The target is a bacterial peptidase M17 leucyl aminopeptidase N-terminal domain-containing protein.

Target sequence, possibly one domain of the protein: MRIKITTESLDTLNREGLVLGFFSDERPPKGYCGFVDWRLNGMISRELAEGRISGQFMEQILIATPPRIGPSKIILWGMGPVIELTYEKLYQTGFNLSQIMDGIGCTDFAFSLPAAGRCHLPVSGMTESMIRGCFDFLSRDIEKWATSSTTILANDSYLEDVLSGLHNFKLTTRDVSIIEIEGRPEEKFL

Starting antibody Fv, with the heavy and light chains each numbered sequentially: VH: QVQLQQPGADLVRPGVSVKLSCKASGYTFTDPMVNWVKQRPGQGLEWIGMIFIENESSRLSQKFKDKATLTVDKSSSTAYMQLSSPTSEDSAVYYCARSTEEYVPRGYWGQGTLVTVSA VL: DIVLTQSPASLTVSLGQRATISCRASKSDHFPHHQYPEWYQQKPGQPPKLLIYRNSKLASGIPARFSGSGSRTDFTLTINPVEADDVATYYCQQNNDNDYTFGGGTKLEIK

Structure prediction before any mutation:
Amino acid sequence: MRIKITTESLDTLNREGLVLGFFSDERPPKGYCGFVDWRLNGMISRELAEGRISGQFMEQILIATPPRIGPSKIILWGMGPVIELTYEKLYQTGFNLSQIMDGIGCTDFAFSLPAAGRCHLPVSGMTESMIRGCFDFLSRDIEKWATSSTTILANDSYLEDVLSGLHNFKLTTRDVSIIEIEGRPEEKFL
Amino acid sequence: QVQLQQPGADLVRPGVSVKLSCKASGYTFTDPMVNWVKQRPGQGLEWIGMIFIENESSRLSQKFKDKATLTVDKSSSTAYMQLSSPTSEDSAVYYCARSTEEYVPRGYWGQGTLVTVSA
Amino acid sequence: DIVLTQSPASLTVSLGQRATISCRASKSDHFPHHQYPEWYQQKPGQPPKLLIYRNSKLASGIPARFSGSGSRTDFTLTINPVEADDVATYYCQQNNDNDYTFGGGTKLEIK
């Protein structure tokens, strides 16, 4: 399994699929989901306000990709209330999003760490939990594991914590996954 | 400057509920998790629970679920903890602590309120 | 719930020497398998003061002679060199999903 980390804007993200967590008590949506909401002229906020979507844990919504968003498939994933976020919910999310992506034939997707940097959980632990969910699903089939690629969306403020979480994950699984940060190869030519 | 203001002491009769305050100054509550911590004289620290100011949702440790209630007043930037049915075991210093601008939980601490439950 | 065991309960060191305080978390039933503890200093009559968060990150205004290290369930606070101002009690804290817990504390004294 190849695990990538990117700080790229969603405008330039070259991935087929994108999974974004959102919360039942964030009105309007924040983070990457807030960015997509802005690109959709507040469509996600309106759907929440009118009760057509809720943000309950495991709610899944496929949405149309707005202009200037790279991925062609966007899935919003309900996480419930922010204070109720747990490592177990992140694990289950990682497991189930991998199952869905496998079912639709998407082997190259990106996901957000829901509420990273603004909730009670350390980003390193959030990363480890969510990636472990992905691993536990994909490792059921060695061929799927070997050909799968996933990208974690991060910003500069918690990028180091994402890396720490991934390294800790590898220590517990004896996994030989390739970890790389997109946009860093240019620095080695200087 | 961020400061958390707590009353220095409160003398409480057994069974009479008490409400402790923690007032923030120096910034808005756009981003606070407020934590409450108990310390009995000569003892260690115990986590009571936390509350998000923005949406007023709270989480209590199992030990304090029937003892403490966490609330906020967003307009005054004040967090509250109410102790129900106090006993001598509730005599302690109670601290509030909140996240920093960089989301470090418990980066800022109040001076604590010494609660004494009379015999 | 996770139990945090600090050792030693009391530590006496000479000024300018290295002090090492250990914190061990009980077996974790939760993901992640690695813990991300915080470390606090508390002087008599004062509130706790954050030193280290997320295992190894130094809090704002804390001198670099404080450092945190460790992995999985075994963590260490190191003070090097120890100065007179470091006389205090030190606590580790685990910030997992459910209950946050503190270690029992380690009292640091100088010869």
């Amino acid at each position: 399994m190849r695990i990538k980390i990117t700080t790229e804007s969603l405008d330039t993200l070259n991935r087929e699929g994108l999974v974004l967590g959102f919360f039942s008590d964030e009105r309007p949506p924040k983070g990457y989901c807030g960015f997509v909401d802005w690109r959709l002229n507040g469509m996600i906020s309106r759907e929440l306000a009118e009760g057509r979507i809720s943000g309950q844990f495991m709610e899944q919504i496929l949405i149309a990709t707005p202009p200037r968003i790279g991925p062609s498939k966007i899935i919003l994933w309900g996480m419930g209330p922010v204070i109720e976020l747990t490592y177990e919910k992140l694990y289950q999310t990682g497991f189930n999003l991998s199952q869905i992506m496998d079912g639709i034939g998407c082997t190259d997707f990106a996901f957000s760490l829901p509420a990273a940097g603004r909730c009670h959980l350390p980003v390193s632990g959030m990363t480890e939990s969510m990636i472990r969910g992905c691993f536990d699903f994909l490792s059921r089939d060695i061929e799927k594991w070997a050909t799968s690629s996933t990208t974690i969306l991060a910003n500069d403020s918690y990028l180091e914590d994402v890396l720490s979480g991934l390294h800790n994950f590898k220590l517990t699984t004896r996994d030989v996954s390739i970890i790389e940060i997109e946009g860093r190869p240019e620095e080695k030519f200087l | 400057q961020v400061q958390l203001q707590q009353p220095g002491a409160d003398l409480v009769r057994p069974g009479v509920s008490v409400k402790l305050s923690c007032k923030a100054s120096g910034y808005t509550f756009t981003d606070p998790m407020v934590n409450w911590v108990k310390q009995r004289p000569g003892q260690g620290l115990e986590w009571i629970g936390m509350i998000f100011i923005e949406n007023e949702s709270s989480r209590l440790s199992q030990k304090f679920k029937d003892k403490a209630t966490l609330t906020v007043d967003k307009s005054s930037s004040t967090a509250y903890m109410q102790l129900s049915s106090p006993t001598s075991e509730d005599s302690a210093v109670y601290y509030c602590a909140r996240s920093t601008e960089e989301y470090v939980p418990r980066g800022y601490w109040g001076q604590g309120t010494l609660v004494t439950v009379s015999a | 719930d996770i139990v945090l065991t600090q050792s030693p309960a009391s530590l006496t060191v000479s000024l300018g020497q290295r002090a090492t305080i250990s914190c061990r978390a009980s077996k974790s039933d939760h993901f992640p398998h690695h813990q991300y503890p915080e470390w606090y200093q508390q002087k008599p009559g004062q509130p706790p003061k954050l030193l280290i968060y997320r295992n190894s990150k130094l809090a704002s205004g804390i001198p670099a002679r404080f450092s945190g290290s460790g992995s999985r369930t075994d963590f260490t606070l190191t003070i090097n060199p120890v100065e007179a101002d470091d006389v205090a009690t030190y606590y580790c804290q685990q910030n997992n999903d459910n209950d946050y817990t503190f270690g029992g504390g380690t009292k640091l004294e100088i010869k």

All structures here are computed, and every effect on binding is a prediction that no experiment has checked.

Round 1 combines heavy M50V and F52I in CDR-H2 with light F31L in CDR-L1, and the result is expected to be a weaker binder than the start. Heavy I52 still meets target V82 and I83, and light L31 still meets target Y91 and R132. The shorter heavy V50, however, keeps target I83 while losing H120, and light Y100 gives up its hydrogen bond to the H120 backbone. Heavy S57 gains a hydrogen bond to target D25, but heavy D31 comes near the like charge of target E26. The looser hold on H120 may matter, though no single change can be blamed. The start remains the working design.

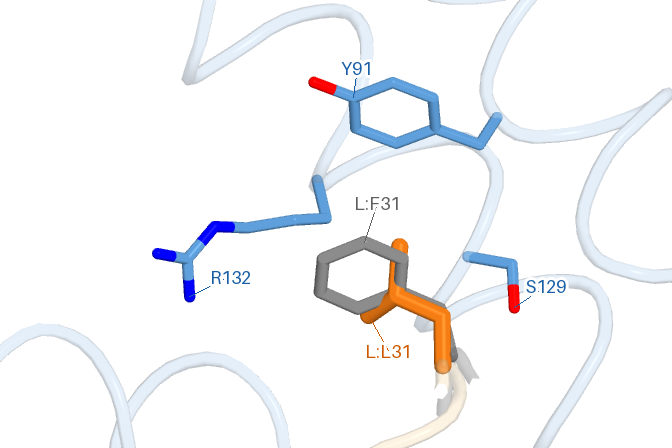
Light F31L beside target Y91, S129 and R132, with the old side chain gray, the new one orange and target residues blue. In every panel, a dashed line is a polar contact in that particular model; the description keeps to bonds found in a majority of the models.

Round 2 tries light D97P in CDR-L3, which is expected to be a much weaker binder. Light D97 rests against target T86 and Y87 and hydrogen bonds to the Y87 backbone. Proline lacks that polar side chain and restricts the loop's shape, and either could be responsible. The variant has no reliable placement on the target, so its new contacts are unknown.

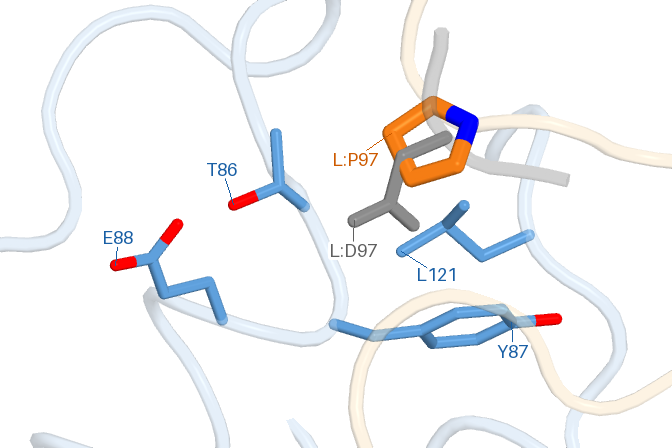
Light D97P with target T86, Y87, E88 and L121.

In round 3, heavy S57M and S58M go in with light N95M, and a much weaker binder is expected. The original residues only graze the target: heavy S57 at D25 and I83, heavy S58 at I83, and light N95 at Y87 and P122. The long methionines may need more room than these sites offer, but the modeled complex is too uncertain to show it.

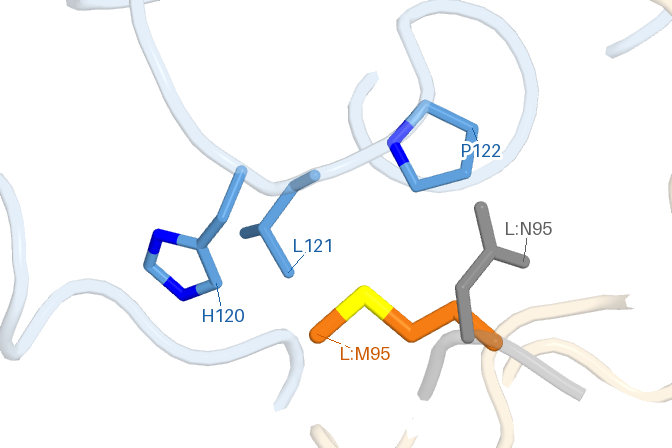
Light N95M with target H120, L121 and P122.

Round 4 brings together heavy S57N, light Y36F and light N95L. This too is expected to be a much weaker binder, with no dependable binding geometry. Light Y36, in CDR-L1, lies against target P122, S124 and G125 and hydrogen bonds to E128, N168 and the S124 backbone. Phenylalanine keeps the ring but removes the hydroxyl. That is a plausible cost, although it cannot be separated from the other changes, both at lightly contacting positions.

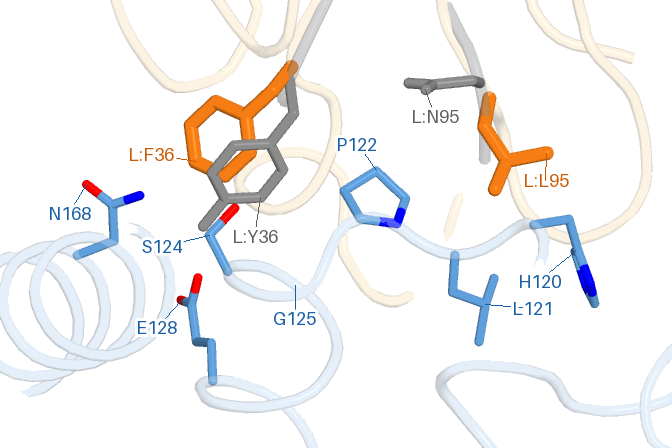
Light Y36F and N95L with target H120, P122, S124, E128 and N168.

Light Y36R, alone in round 5, is expected to make a much weaker binder. Arginine might seem a natural partner for target E128, but the variant finds no convincing fit. Its long, positively charged side chain may be poorly accommodated where the tyrosine ring lies against target P122, S124 and G125.

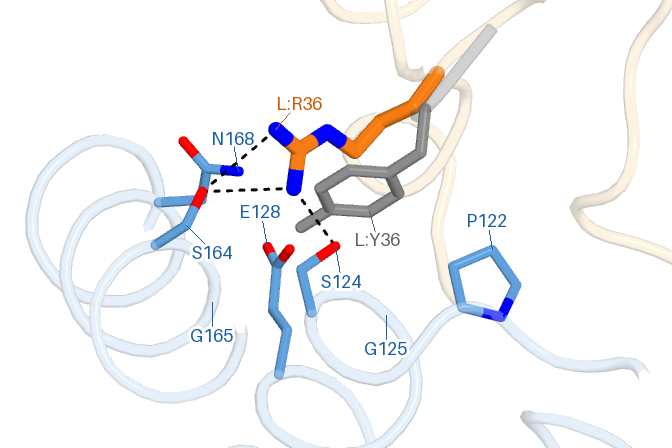
Light Y36R with target P122, S124, G125, E128 and N168.

Round 6 makes light N95S, expected to be about as strong a binder as the working design. Asparagine brushes target Y87 and P122, while serine brushes H120 and P122. Exchanging one small polar residue for another appears to matter little at such a light contact, and the change is not kept.

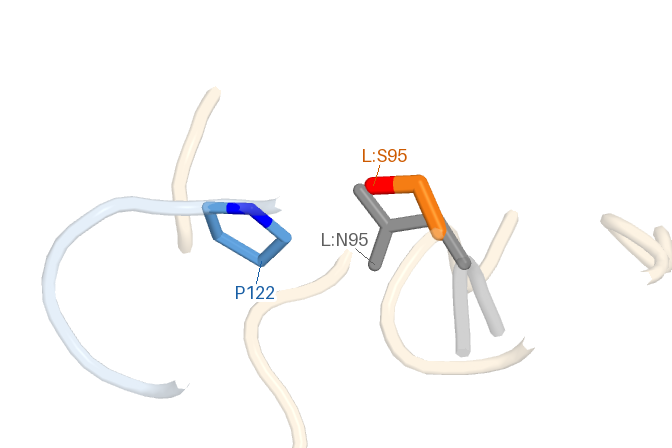
Light N95S beside target P122.

With light E36 in place of tyrosine (Y36E), round 7 is expected to be a comparable binder. The ring's packing and the hydrogen bonds to target E128 and N168 disappear, while glutamate hydrogen bonds to target S124 and S164. An aromatic ring thus seems dispensable if the replacement finds suitable polar partners. The working design keeps its tyrosine.

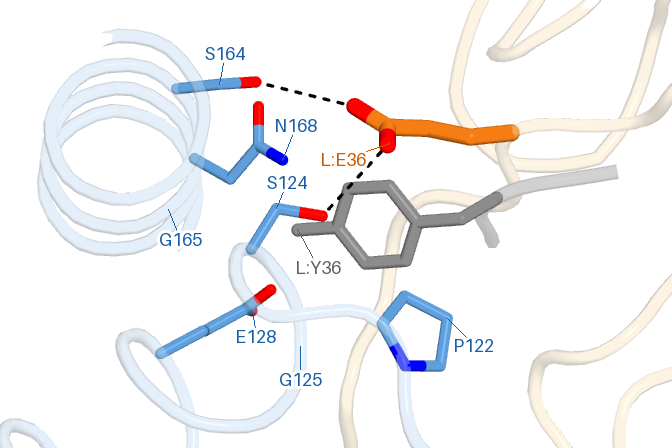
Light Y36E with target S124, E128, S164 and N168.

Round 8 joins heavy R59Q with light F31L and P32D, for what is expected to be a much weaker binder. Before the changes, heavy R59 leans on target I83, light F31 on Y91 and R132, and light P32 on Y87, G125 and E128. Aspartate at light 32 could bring a negative charge near target E128 while freeing a loop that proline constrains. This is conjecture, since the variant cannot be placed with confidence.

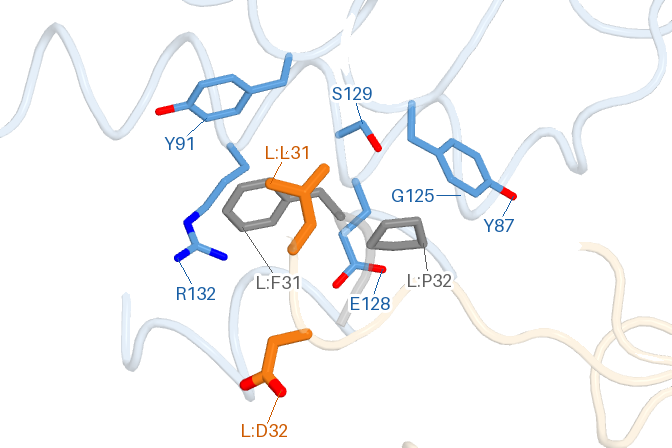
Light F31L and P32D with target Y87, Y91, G125, E128 and R132.

Round 9 tests heavy R59Y in CDR-H2, and again the expectation is a much weaker binder. Arginine lies against target I83 with a flexible side chain that ends in hydrogen-bond donors. A broad, rigid ring may not fit the same space, though the model offers no trustworthy arrangement from which to judge.

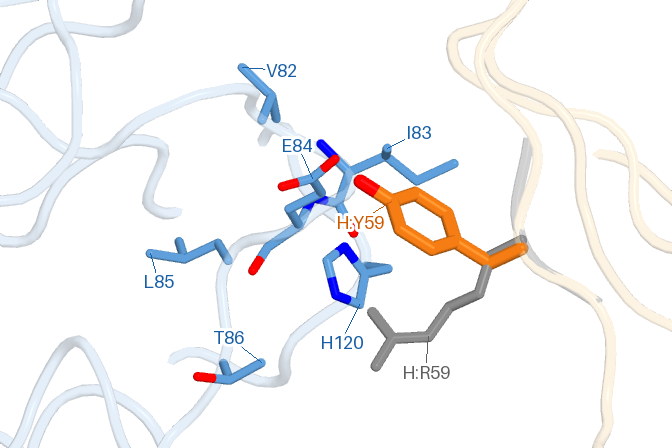
Heavy R59Y, with the variant laid onto the earlier design's pose, near target V82, I83, E84 and L85.

The changes in round 10 are heavy E54D, heavy S57G and light Y100L, together expected to give a much weaker binder. Heavy D54 preserves the salt bridge to target K30, and heavy G57 still skims I83. In CDR-L3, leucine cannot replace the hydrogen bond from light Y100 to the target H120 backbone, and it makes no lasting contact. Light D97 also comes away from target T86. These losses may contribute, as may the added flexibility of glycine.

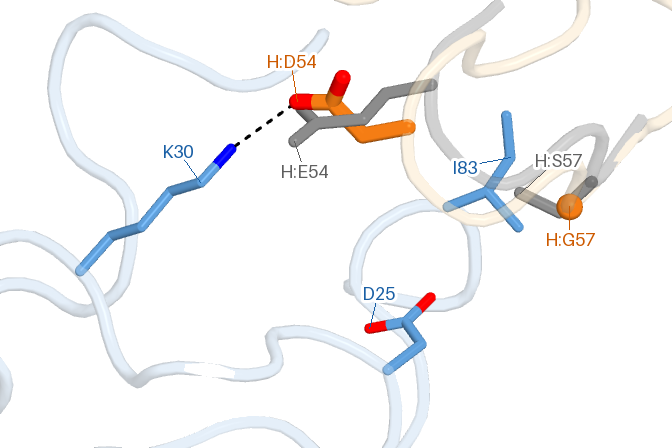
Heavy E54D and S57G with target D25, K30 and I83.

Round 11 combines heavy E54Y, heavy Y103V and light Y36R. It is expected to be a much weaker binder, and its position on the target is unresolved. The changes remove the charge that pairs heavy E54 with target K30 and the CDR-H3 ring that covers target G117 and R118. Because light Y36R is already unfavorable alone, little can be inferred about the heavy changes.

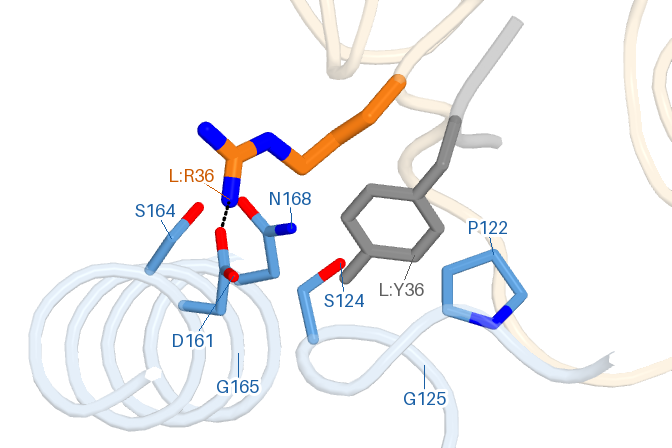
Light Y36R with target P122, S124, G125, D161 and N168.

Round 12 introduces light F31Y, which is expected to be a stronger binder. The ring stays against target Y91 and R132, and the tyrosine adds a hydrogen bond to R132. Since this is the only change, the gain can be assigned to it, probably because the hydroxyl supplies a polar contact without sacrificing packing. This becomes the working design.

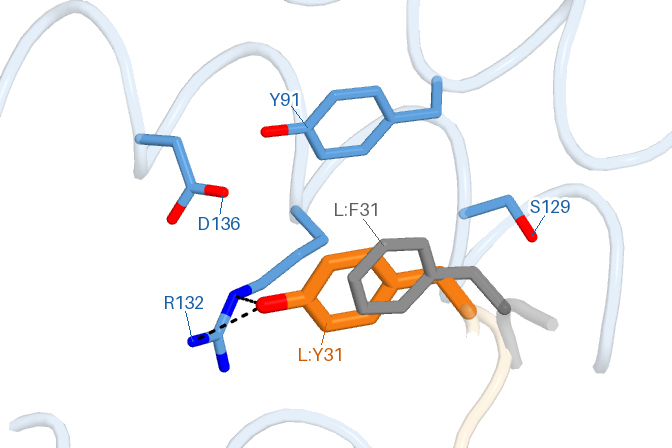
Light F31Y with target Y91, S129, R132 and D136.

Round 13 adds heavy F29S, heavy E101L and light H33S, and is expected to be a weaker binder than the new working design. Neither heavy position holds a persistent target contact before or after. Light S33 retains histidine's backbone hydrogen bond to target E128 and its contact with T172, and adds a side-chain bond to E128. Light N95 and N96 gain contacts with target Y87, but heavy R59 loses a hydrogen bond to the I83 backbone. The contacts do not clearly explain the decline, which could arise within the antibody's own loops.

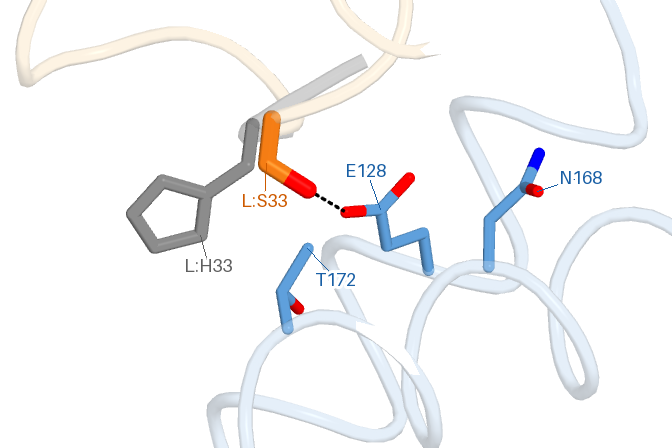
Light H33S with target E128, N168 and T172.

In round 14, heavy M33L in CDR-H1 accompanies heavy N55L and S57T in CDR-H2, and a stronger binder is expected. Heavy L55 trades a hydrogen bond to target D25 for packing against D25 and V82. Heavy T57 settles against target I83, which serine only grazed. Heavy L33 keeps target H120 but leaves C119, which heavy Y103 now reaches. Fuller nonpolar coverage of V82 and I83 is a likely reason, though the credit belongs to the set. All three changes enter the working design.

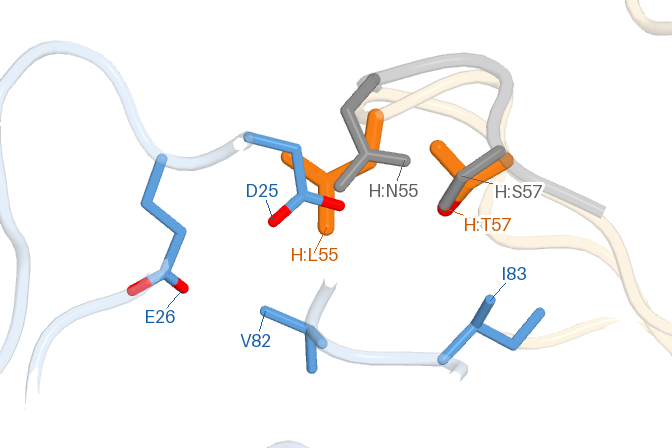
Heavy N55L and S57T with target D25, E26, V82 and I83.

Round 15 tries heavy F52D with light H33S and Y36F, a combination expected to be a weaker binder. Aspartate at heavy 52 hardly reaches target I83, whereas phenylalanine covers both V82 and I83. Light F36 loses the tyrosine's packing and its hydrogen bonds to target E128 and N168. Heavy Y103 also leaves target R118 and C119, and light H34 leaves N168. New hydrogen bonds from light S33 to target E128 and from light H30 to target E88 apparently cannot offset losses on both chains, and the changes are dropped.

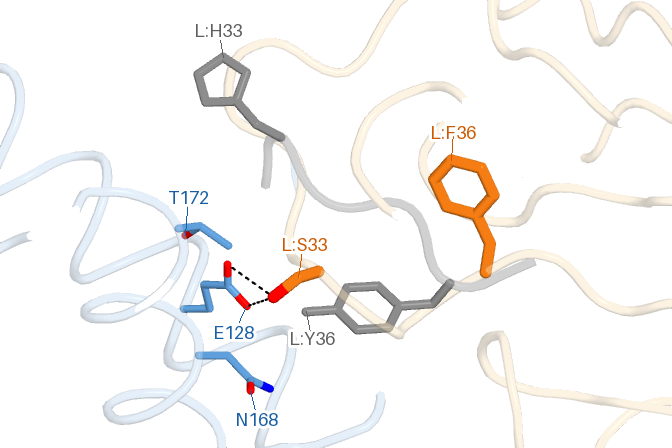
Light Y36F and H33S, with the old binder laid onto the new pose, near target E128, N168 and T172.

Round 16 isolates heavy E101L in CDR-H3, and it is expected to be a much weaker binder. Glutamate has no stable target contact, while leucine rests against target R118. Light K57 also gains a salt bridge to target E160, and light D97 and Y100 gain hydrogen bonds to the backbones of target E88 and H120. These additions do not account for the result. The glutamate may support the loop's shape or the local charge balance, which would also fit round 13, and it stays in place.

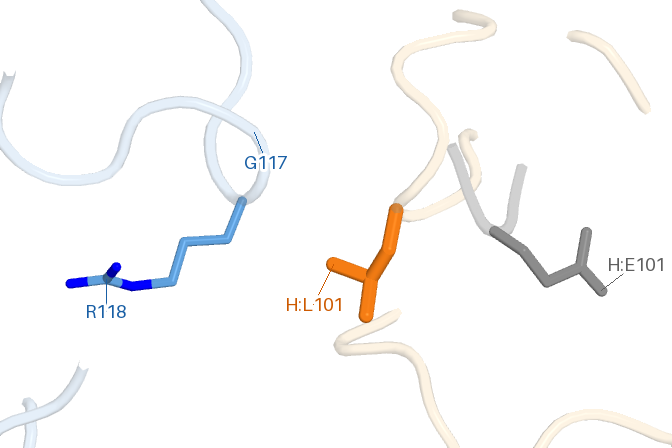
Heavy E101L, with the old binder laid onto the new pose, near target G117 and R118.

The best design is the working design from round 14, carrying light F31Y and heavy M33L, N55L and S57T. Its interface is modeled with confidence, and it is expected to be a much stronger binder than the start.

Final sequences: VH: QVQLQQPGADLVRPGVSVKLSCKASGYTFTDPLVNWVKQRPGQGLEWIGMIFIELETSRLSQKFKDKATLTVDKSSSTAYMQLSSPTSEDSAVYYCARSTEEYVPRGYWGQGTLVTVSA VL: DIVLTQSPASLTVSLGQRATISCRASKSDHYPHHQYPEWYQQKPGQPPKLLIYRNSKLASGIPARFSGSGSRTDFTLTINPVEADDVATYYCQQNNDNDYTFGGGTKLEIK

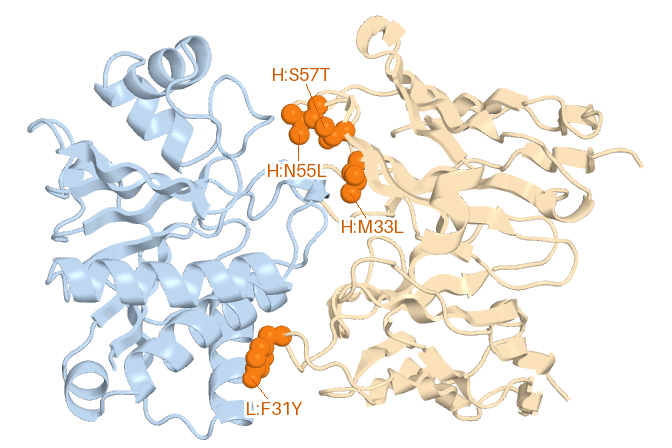
The whole final complex, with the target pale blue, the binder pale orange and side chains that differ from the start shown as orange spheres.

On the heavy side, the predictions favor nonpolar coverage of target V82, I83 and H120. Heavy M50, F52, L55 and T57 surround the V82 and I83 patch, L33 and M50 meet H120, and Y103 covers target G117 through C119. Heavy R59 both touches I83 and hydrogen bonds to its backbone.

On the light side, they favor packing combined with well-placed polar groups. Tyrosine is preferred to phenylalanine at light 31, against target Y91 and R132, although its hydrogen bond to R132 is not evident in the final model. Light P32 fits against target Y87, G125 and E128. Light 36 suits a residue that can hydrogen bond near target S124, either tyrosine or glutamate. Light H34 bonds to target E128, and the positive light R54 and K57 pair with target D161.

The single changes the predictions disfavor are light Y36R, light D97P, heavy R59Y and heavy E101L. More tentatively, since the evidence comes from combinations, they argue against replacing heavy F52, removing the hydroxyl of light Y36, or putting bulky side chains at heavy 57 and light 95. Added contacts alone do not assure a stronger predicted binder, and a residue with no steady hold on the target can still be worth keeping.